Side-chain changes in a minibinder against the rice GT92 protein Os08g0121900

The target is the GT92 domain of glycosyltransferase family 92 protein Os08g0121900 from Oryza sativa subsp. japonica: HSMCVCTMLRNQARFLREWIIYHSRIGVQRWFIYDNNSDDGIEEVLNTMDSSRYNVTRYLWPWMKSQEAGFAHCALRARESCEWVGFIDIDEFLHFPGNQTLQDVLRNYSVKPRIGELRTACHSFGPSGRTKIPKKGVTTGYTCRLAAPERHKSIVRPDALNPSLINVVHHFHLKEGMKYVNIGQGMMLINHYKYQVWEVFKDKFSGRVATY

The starting binder has 88 residues: MEFSFDFLKVMIKVFSKQYVKNYGGSDSLERLLAQFEESEKNPEEFRVIAKVLISFSREMLKSDPEFRKDLEKEAREAGLEEDYKSFL

Modelled complex:
Amino acid sequence: HSMCVCTMLRNQARFLREWIIYHSRIGVQRWFIYDNNSDDGIEEVLNTMDSSRYNVTRYLWPWMKSQEAGFAHCALRARESCEWVGFIDIDEFLHFPGNQTLQDVLRNYSVKPRIGELRTACHSFGPSGRTKIPKKGVTTGYTCRLAAPERHKSIVRPDALNPSLINVVHHFHLKEGMKYVNIGQGMMLINHYKYQVWEVFKDKFSGRVATY
Amino acid sequence: MEFSFDFLKVMIKVFSKQYVKNYGGSDSLERLLAQFEESEKNPEEFRVIAKVLISFSREMLKSDPEFRKDLEKEAREAGLEEDYKSFL
């Protein structure tokens, strides 16, 4: 597979189907789901996904404060079948503002074996006055982009990570001789839709208008 | 700082009894153990999981008297008291 994704989540089953289908359409081929002791029917949701179309692996990862270790484990598992693996959250969506595809972006770096990490800018989106989860899915119901960008997200070669240096979430220690690059936002970025803050935002963001 | 495979399973058993109820009801322990046993086939993967188990269990020894009591009991019942003493 050219592109896989890893995520860790607890009690986010209601967003899984949209997130998987969206990323499948852009060219993601395998999902590693680190289930942090969910009790919201995650197994039933995953069992409804057509396994002939969606290659999803669920790992039981119930330990608190263990996201970095979970991502290191995911990188080791991804070595078997993935050229690139992205570490993105269940409310984060890859976006391509230009005419290039995910495959086009990855091909530019697959031929550069010393580049082991692609850093992708992340921009937060707030609710567009909606008080409930949108029926059409998150990407069509949320249009308000927050002014400041968030911390980047990483797409890595699984073999480029040094899993023995697992200390800080989202700080990926590359093996000696490996480099990272920052991907231009006109080529690829991540839209972060903050579902968990919807009820909080409606009182604070009423009447706000933003363009993407 | 290494511990036997069987002692790491005791850690999973005690943790599962107290904190993990959701992975398919009564078979949550069996699912975690099967996943852990599969990881033994890959030394790098095993090391990551073992590090998590050891780190979490040390934190719980400090903060949870029930976890400490259960870990000692399960280790003794498995014949692993020396591992438990080394872990303290």

The site includes a target strand (R58 to L60), the loop after it (W61 to M64), a helix running through A69, H73 and R79, and a polar loop around N37. Binder helix 1 faces the two loops, helix 2 meets the strand, and helix 3 reaches from the target helix to W63. The structures and binding effects here are computed, so treat them as plausible guesses rather than measurements. Each variant is made from the best design so far, the parent.

1. F15V shrinks a helix 1 residue that rests against target P62 and W63. Once it is introduced, the predicted interaction probably weakens. Valine still reaches W63 but loses P62, which suggests that the larger ring covers this loop better. F15 stays.

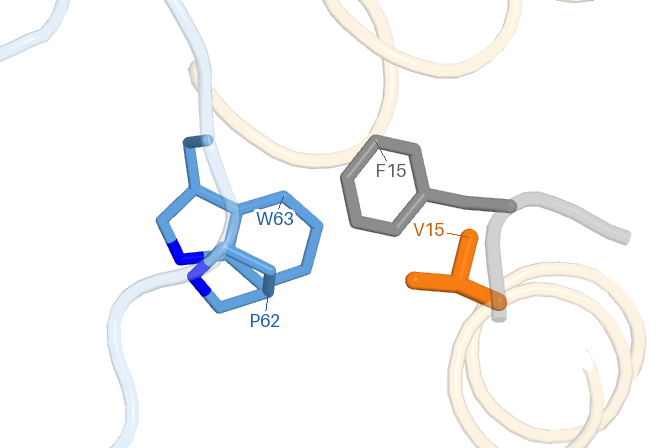
F15V beside target P62 and W63, with the old side chain gray, the new one orange and target residues blue. Here and below, any dashes link polar atoms that lie close in one sampled model; the text follows the consensus of the predictions, so the two can differ.

2. S26K changes a binder loop residue that has no lasting contact with the target. Once it is in the sequence, affinity is expected to be higher. Lysine finds no steady partner either, so the contacts don't explain the gain. K26 is carried forward.

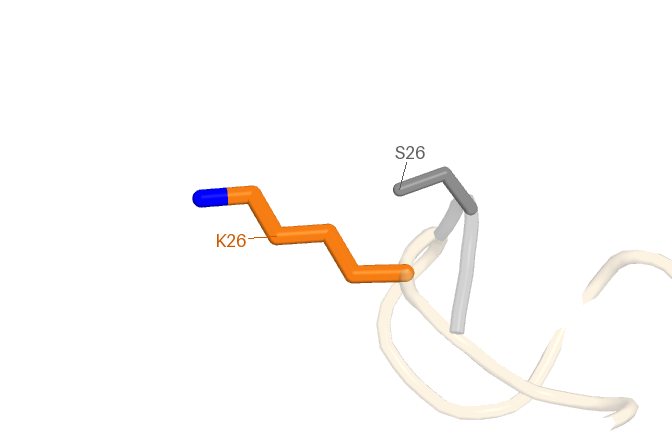
S26K, with no target residue near enough to draw.

3. V48I and F56N come together in helix 3, where the parent's valine touches target A69 and H73 and its phenylalanine touches M64. The prediction is improved binding. Isoleucine adds target A72, while asparagine lies against W63 and hydrogen bonds to the M64 backbone. Fuller packing, the new bond or both could be responsible. Both changes join the parent.

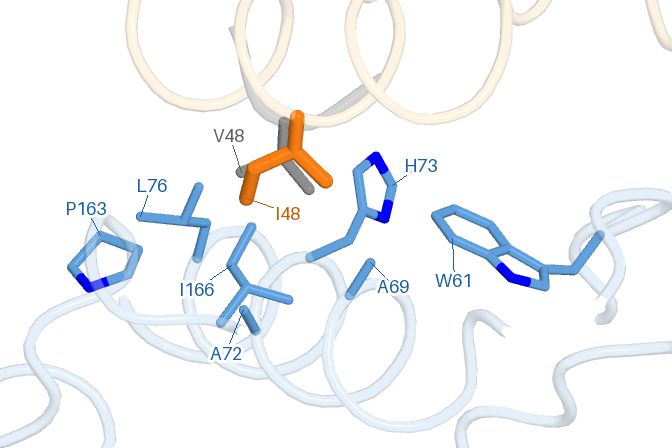
V48I among target residues including A69, A72 and H73.

4. S28D and Q35E add two acids. Binder S28 only grazes target L60, while Q35 sits against Y59 and L60 and hydrogen bonds to the L60 backbone. With the pair in place, modelled binding is weaker than the parent's. The aspartate meets L60, and the glutamate trades L60 for a hydrogen bond to target H73 and a salt bridge to R77. Glutamate lacks glutamine's hydrogen bond donor, so I suspect the lost backbone bond, though neither change is tested alone. Both are dropped.

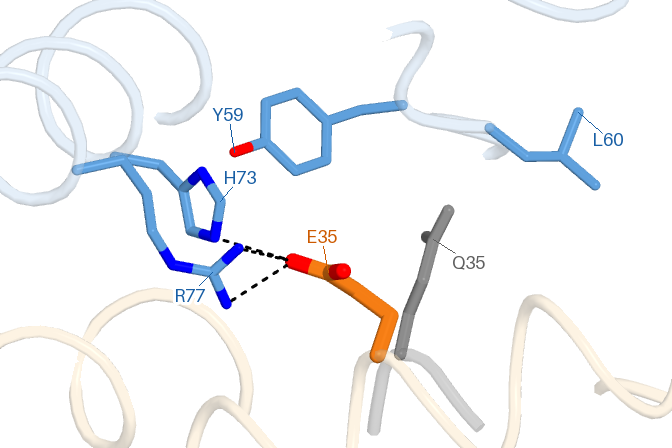
Q35E with target Y59, L60, H73 and R77.

5. Y23H puts a smaller ring at a helix 1 position touching target N37. I'd call it neutral for predicted binding. Histidine contacts target D39 and bonds to its backbone, perhaps exchanging one modest loop contact for another. The parent keeps Y23.

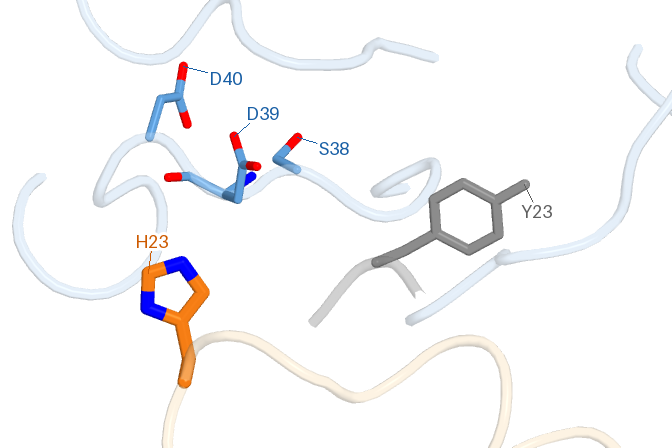
Y23H near target S38, D39 and D40, with the old binder overlaid on the new pose.

6. R31W replaces a helix 2 arginine that forms a salt bridge with target E43, leans on L60 and sits near the like-charged R58. With this change, the computed interaction is undermined. Tryptophan lies along target R58, Y59 and L60, but that packing apparently cannot make up for arginine's polar bonding. Binder L32 also loses touch with L60. R31 stays.

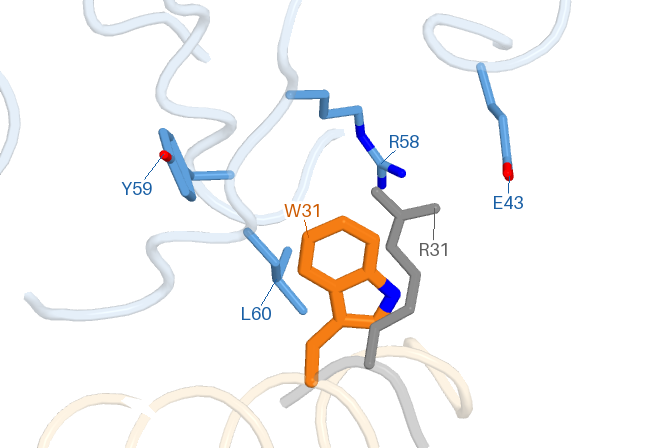
R31W with target E43, R58, Y59 and L60.

7. Y23F removes the hydroxyl from the tyrosine against target N37, and Q35E again replaces the glutamine bonded to the target L60 backbone. Once both are introduced, the predicted interaction weakens. Phenylalanine holds no stable contact, and glutamate leaves the strand for target R77. The two weaker pairs share Q35E, which points toward it without isolating it. Neither change is kept.

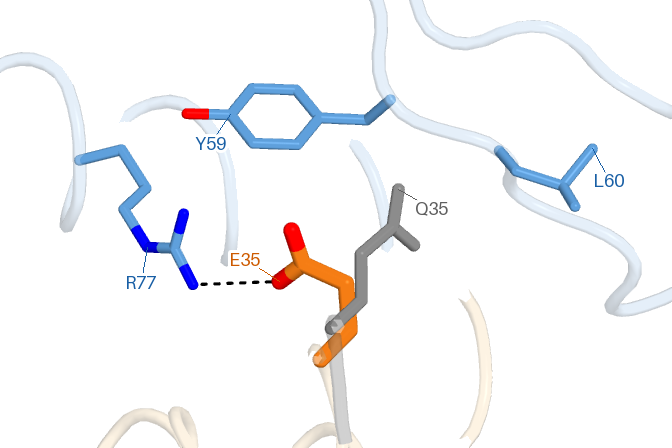
Q35E with target Y59, L60 and R77.

8. N56S shortens the residue that touches target W63 and bonds to the M64 backbone. With serine in the sequence, affinity is expected to be essentially unchanged. Serine preserves both contacts, so a small hydroxyl seems able to do the amide's job. The parent keeps N56.

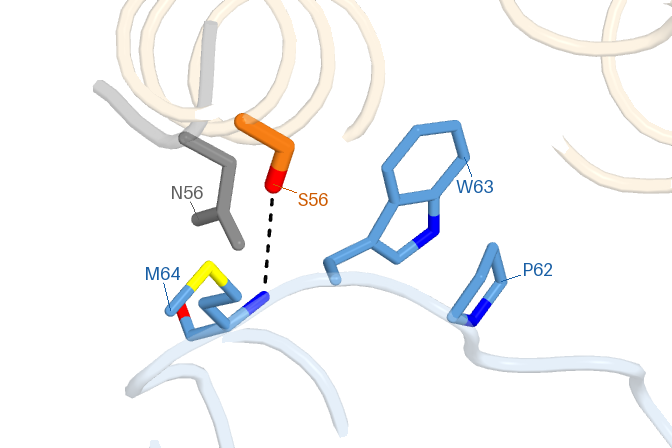
N56S beside target P62, W63 and M64.

9. Y23L swaps the ring against target N37 for an aliphatic side chain. Modelled binding comes out about the same. Leucine turns to target L60 instead. Together with the histidine result, this suggests that position 23 needs no particular partner. Y23 stays.

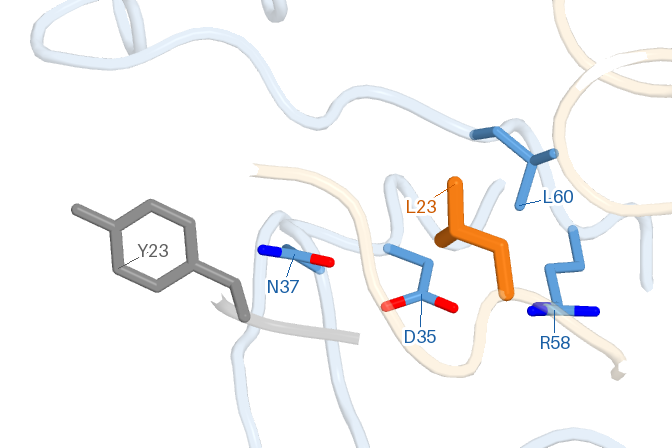
Y23L near target N37, R58 and L60, with the old binder overlaid on the new pose.

10. D27I replaces a binder loop acid that makes no consistent target contact. With it in place, predicted binding is slightly stronger than the parent's. Isoleucine settles against target N37, while binder F15 and Y19 move from target P62 to M64 and Y19 bonds to target R10. The small gain may come from the added packing or from these adjustments. I27 is carried forward.

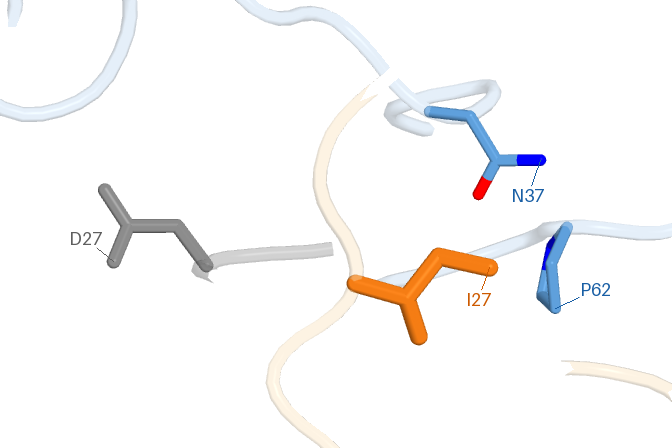
D27I with target N37 and P62, with the old binder overlaid on the new pose.

11. Y19I removes the helix 1 tyrosine that now bonds to target R10 and touches N37 and M64. I'd call this one neutral for modelled binding. Isoleucine rests on target P62, and binder R31 regains its salt bridge to target E43. The R10 bond appears dispensable, or other contacts compensate. The parent is unchanged.

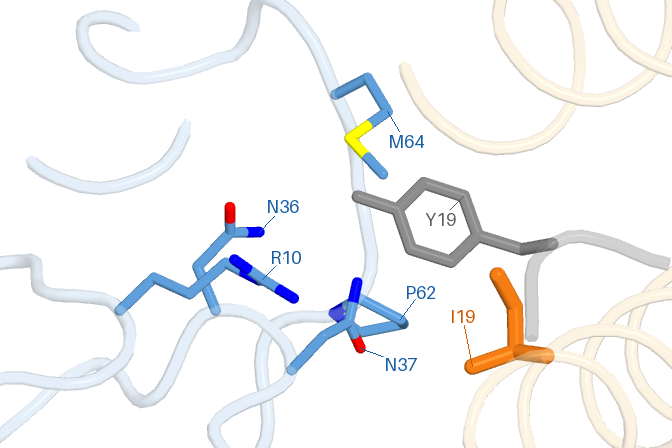
Y19I among target R10, N37, P62 and M64.

12. N56S returns on the newer parent, where asparagine contacts target W63 and M64 and bonds to the M64 backbone. The change leaves the computed interaction essentially undisturbed. Serine again reproduces those contacts, which likely explains why the two are interchangeable. N56 stays.

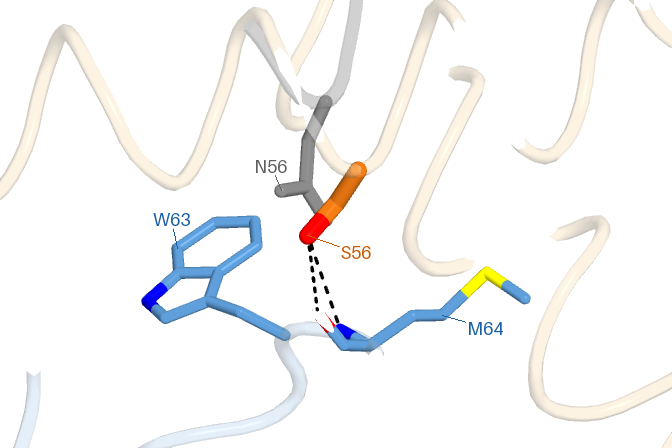
N56S with target W63 and M64.

13. R31W also returns, with the arginine now bonded to the backbone of target R58 and still lying on L60. Once it is introduced, the predicted interaction weakens sharply. Tryptophan sits on target L60 and P62, the binder shifts position, and its Y19 loses target R10 and N37. In both parents a bulky ring replaces a flexible polar link, and that is the likely cost. R31 is retained.

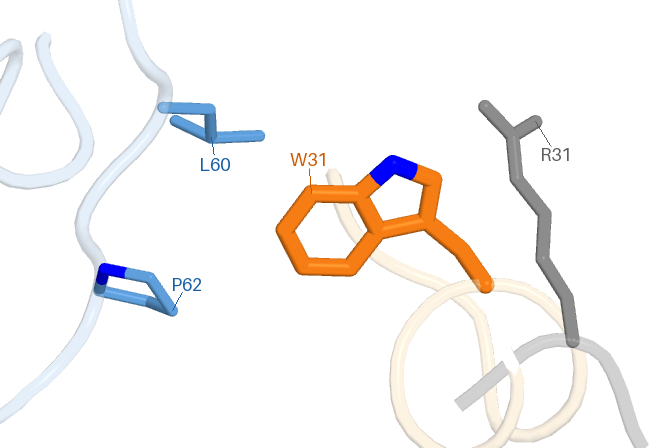
R31W with target L60 and P62, with the old binder overlaid on the new pose.

14. E44L removes a helix 3 acid that touches target L76 and pairs with R79. Once leucine is in the sequence, affinity is expected to be lower. It keeps the L76 contact but cannot form the salt bridge, so the charge probably matters here. E44 stays.

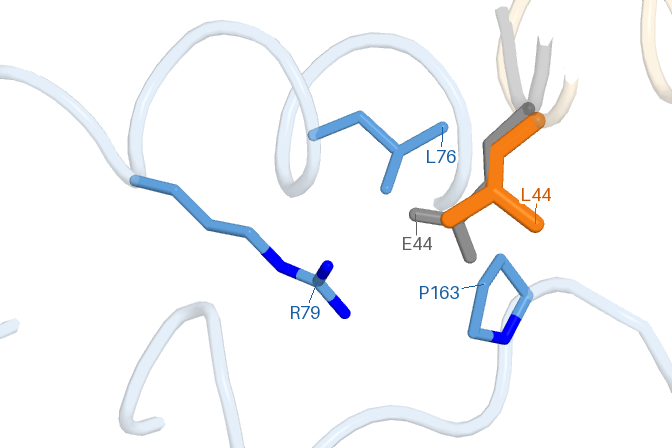
E44L near target L76, R79 and P163.

15. V52K puts a long, charged side chain where a helix 3 valine rests on target W63. The prediction is severely impaired binding. Lysine leaves W63 for target A69, A72 and S164, hydrogen bonding to N167 and the backbones of S164 and I166 as the binder shifts. Those bonds apparently don't repay the cost of disturbing a hydrophobic contact and bringing a charge into it. V52 stays.

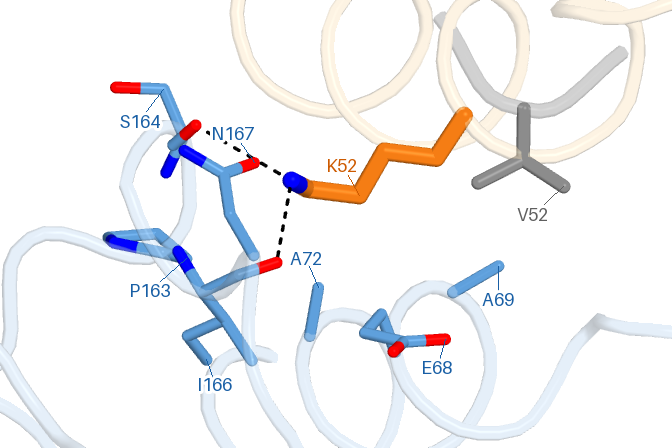
V52K among target A69, A72, S164, I166 and N167, with the old binder overlaid on the new pose.

The best design is variant 10, which carries S26K, D27I, V48I and F56N and is predicted to bind far better than the start: MEFSFDFLKVMIKVFSKQYVKNYGGKISLERLLAQFEESEKNPEEFRIIAKVLISNSREMLKSDPEFRKDLEKEAREAGLEEDYKSFL

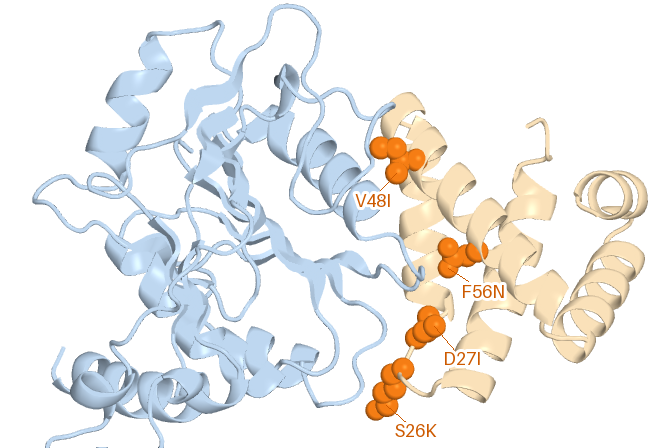
The final complex, with the target pale blue, the binder pale orange and side chains that differ from the start as orange spheres.

The predictions favor hydrophobic cover over target W63, with a compact nonpolar residue at binder position 52 and probably a large ring at 15. Binder L32, I49 and L53 also line the interface, though none is varied. Isoleucine at 48 and asparagine at 56 are favored as a pair, and serine serves about as well at 56, keeping the bond to the target M64 backbone.

Around that patch, the predictions favor specific polar residues on the binder: arginine at 31 for target E43 or the R58 backbone, glutamate at 44 for target R79, and probably glutamine at 35 for the target L60 backbone. In the binder loop, lysine is preferred at 26 and isoleucine slightly at 27, while helix positions 19 and 23 tolerate the replacements tried. The changes to avoid are lysine at 52, tryptophan at 31, leucine at 44 and probably glutamate at 35, even where they bring new contacts.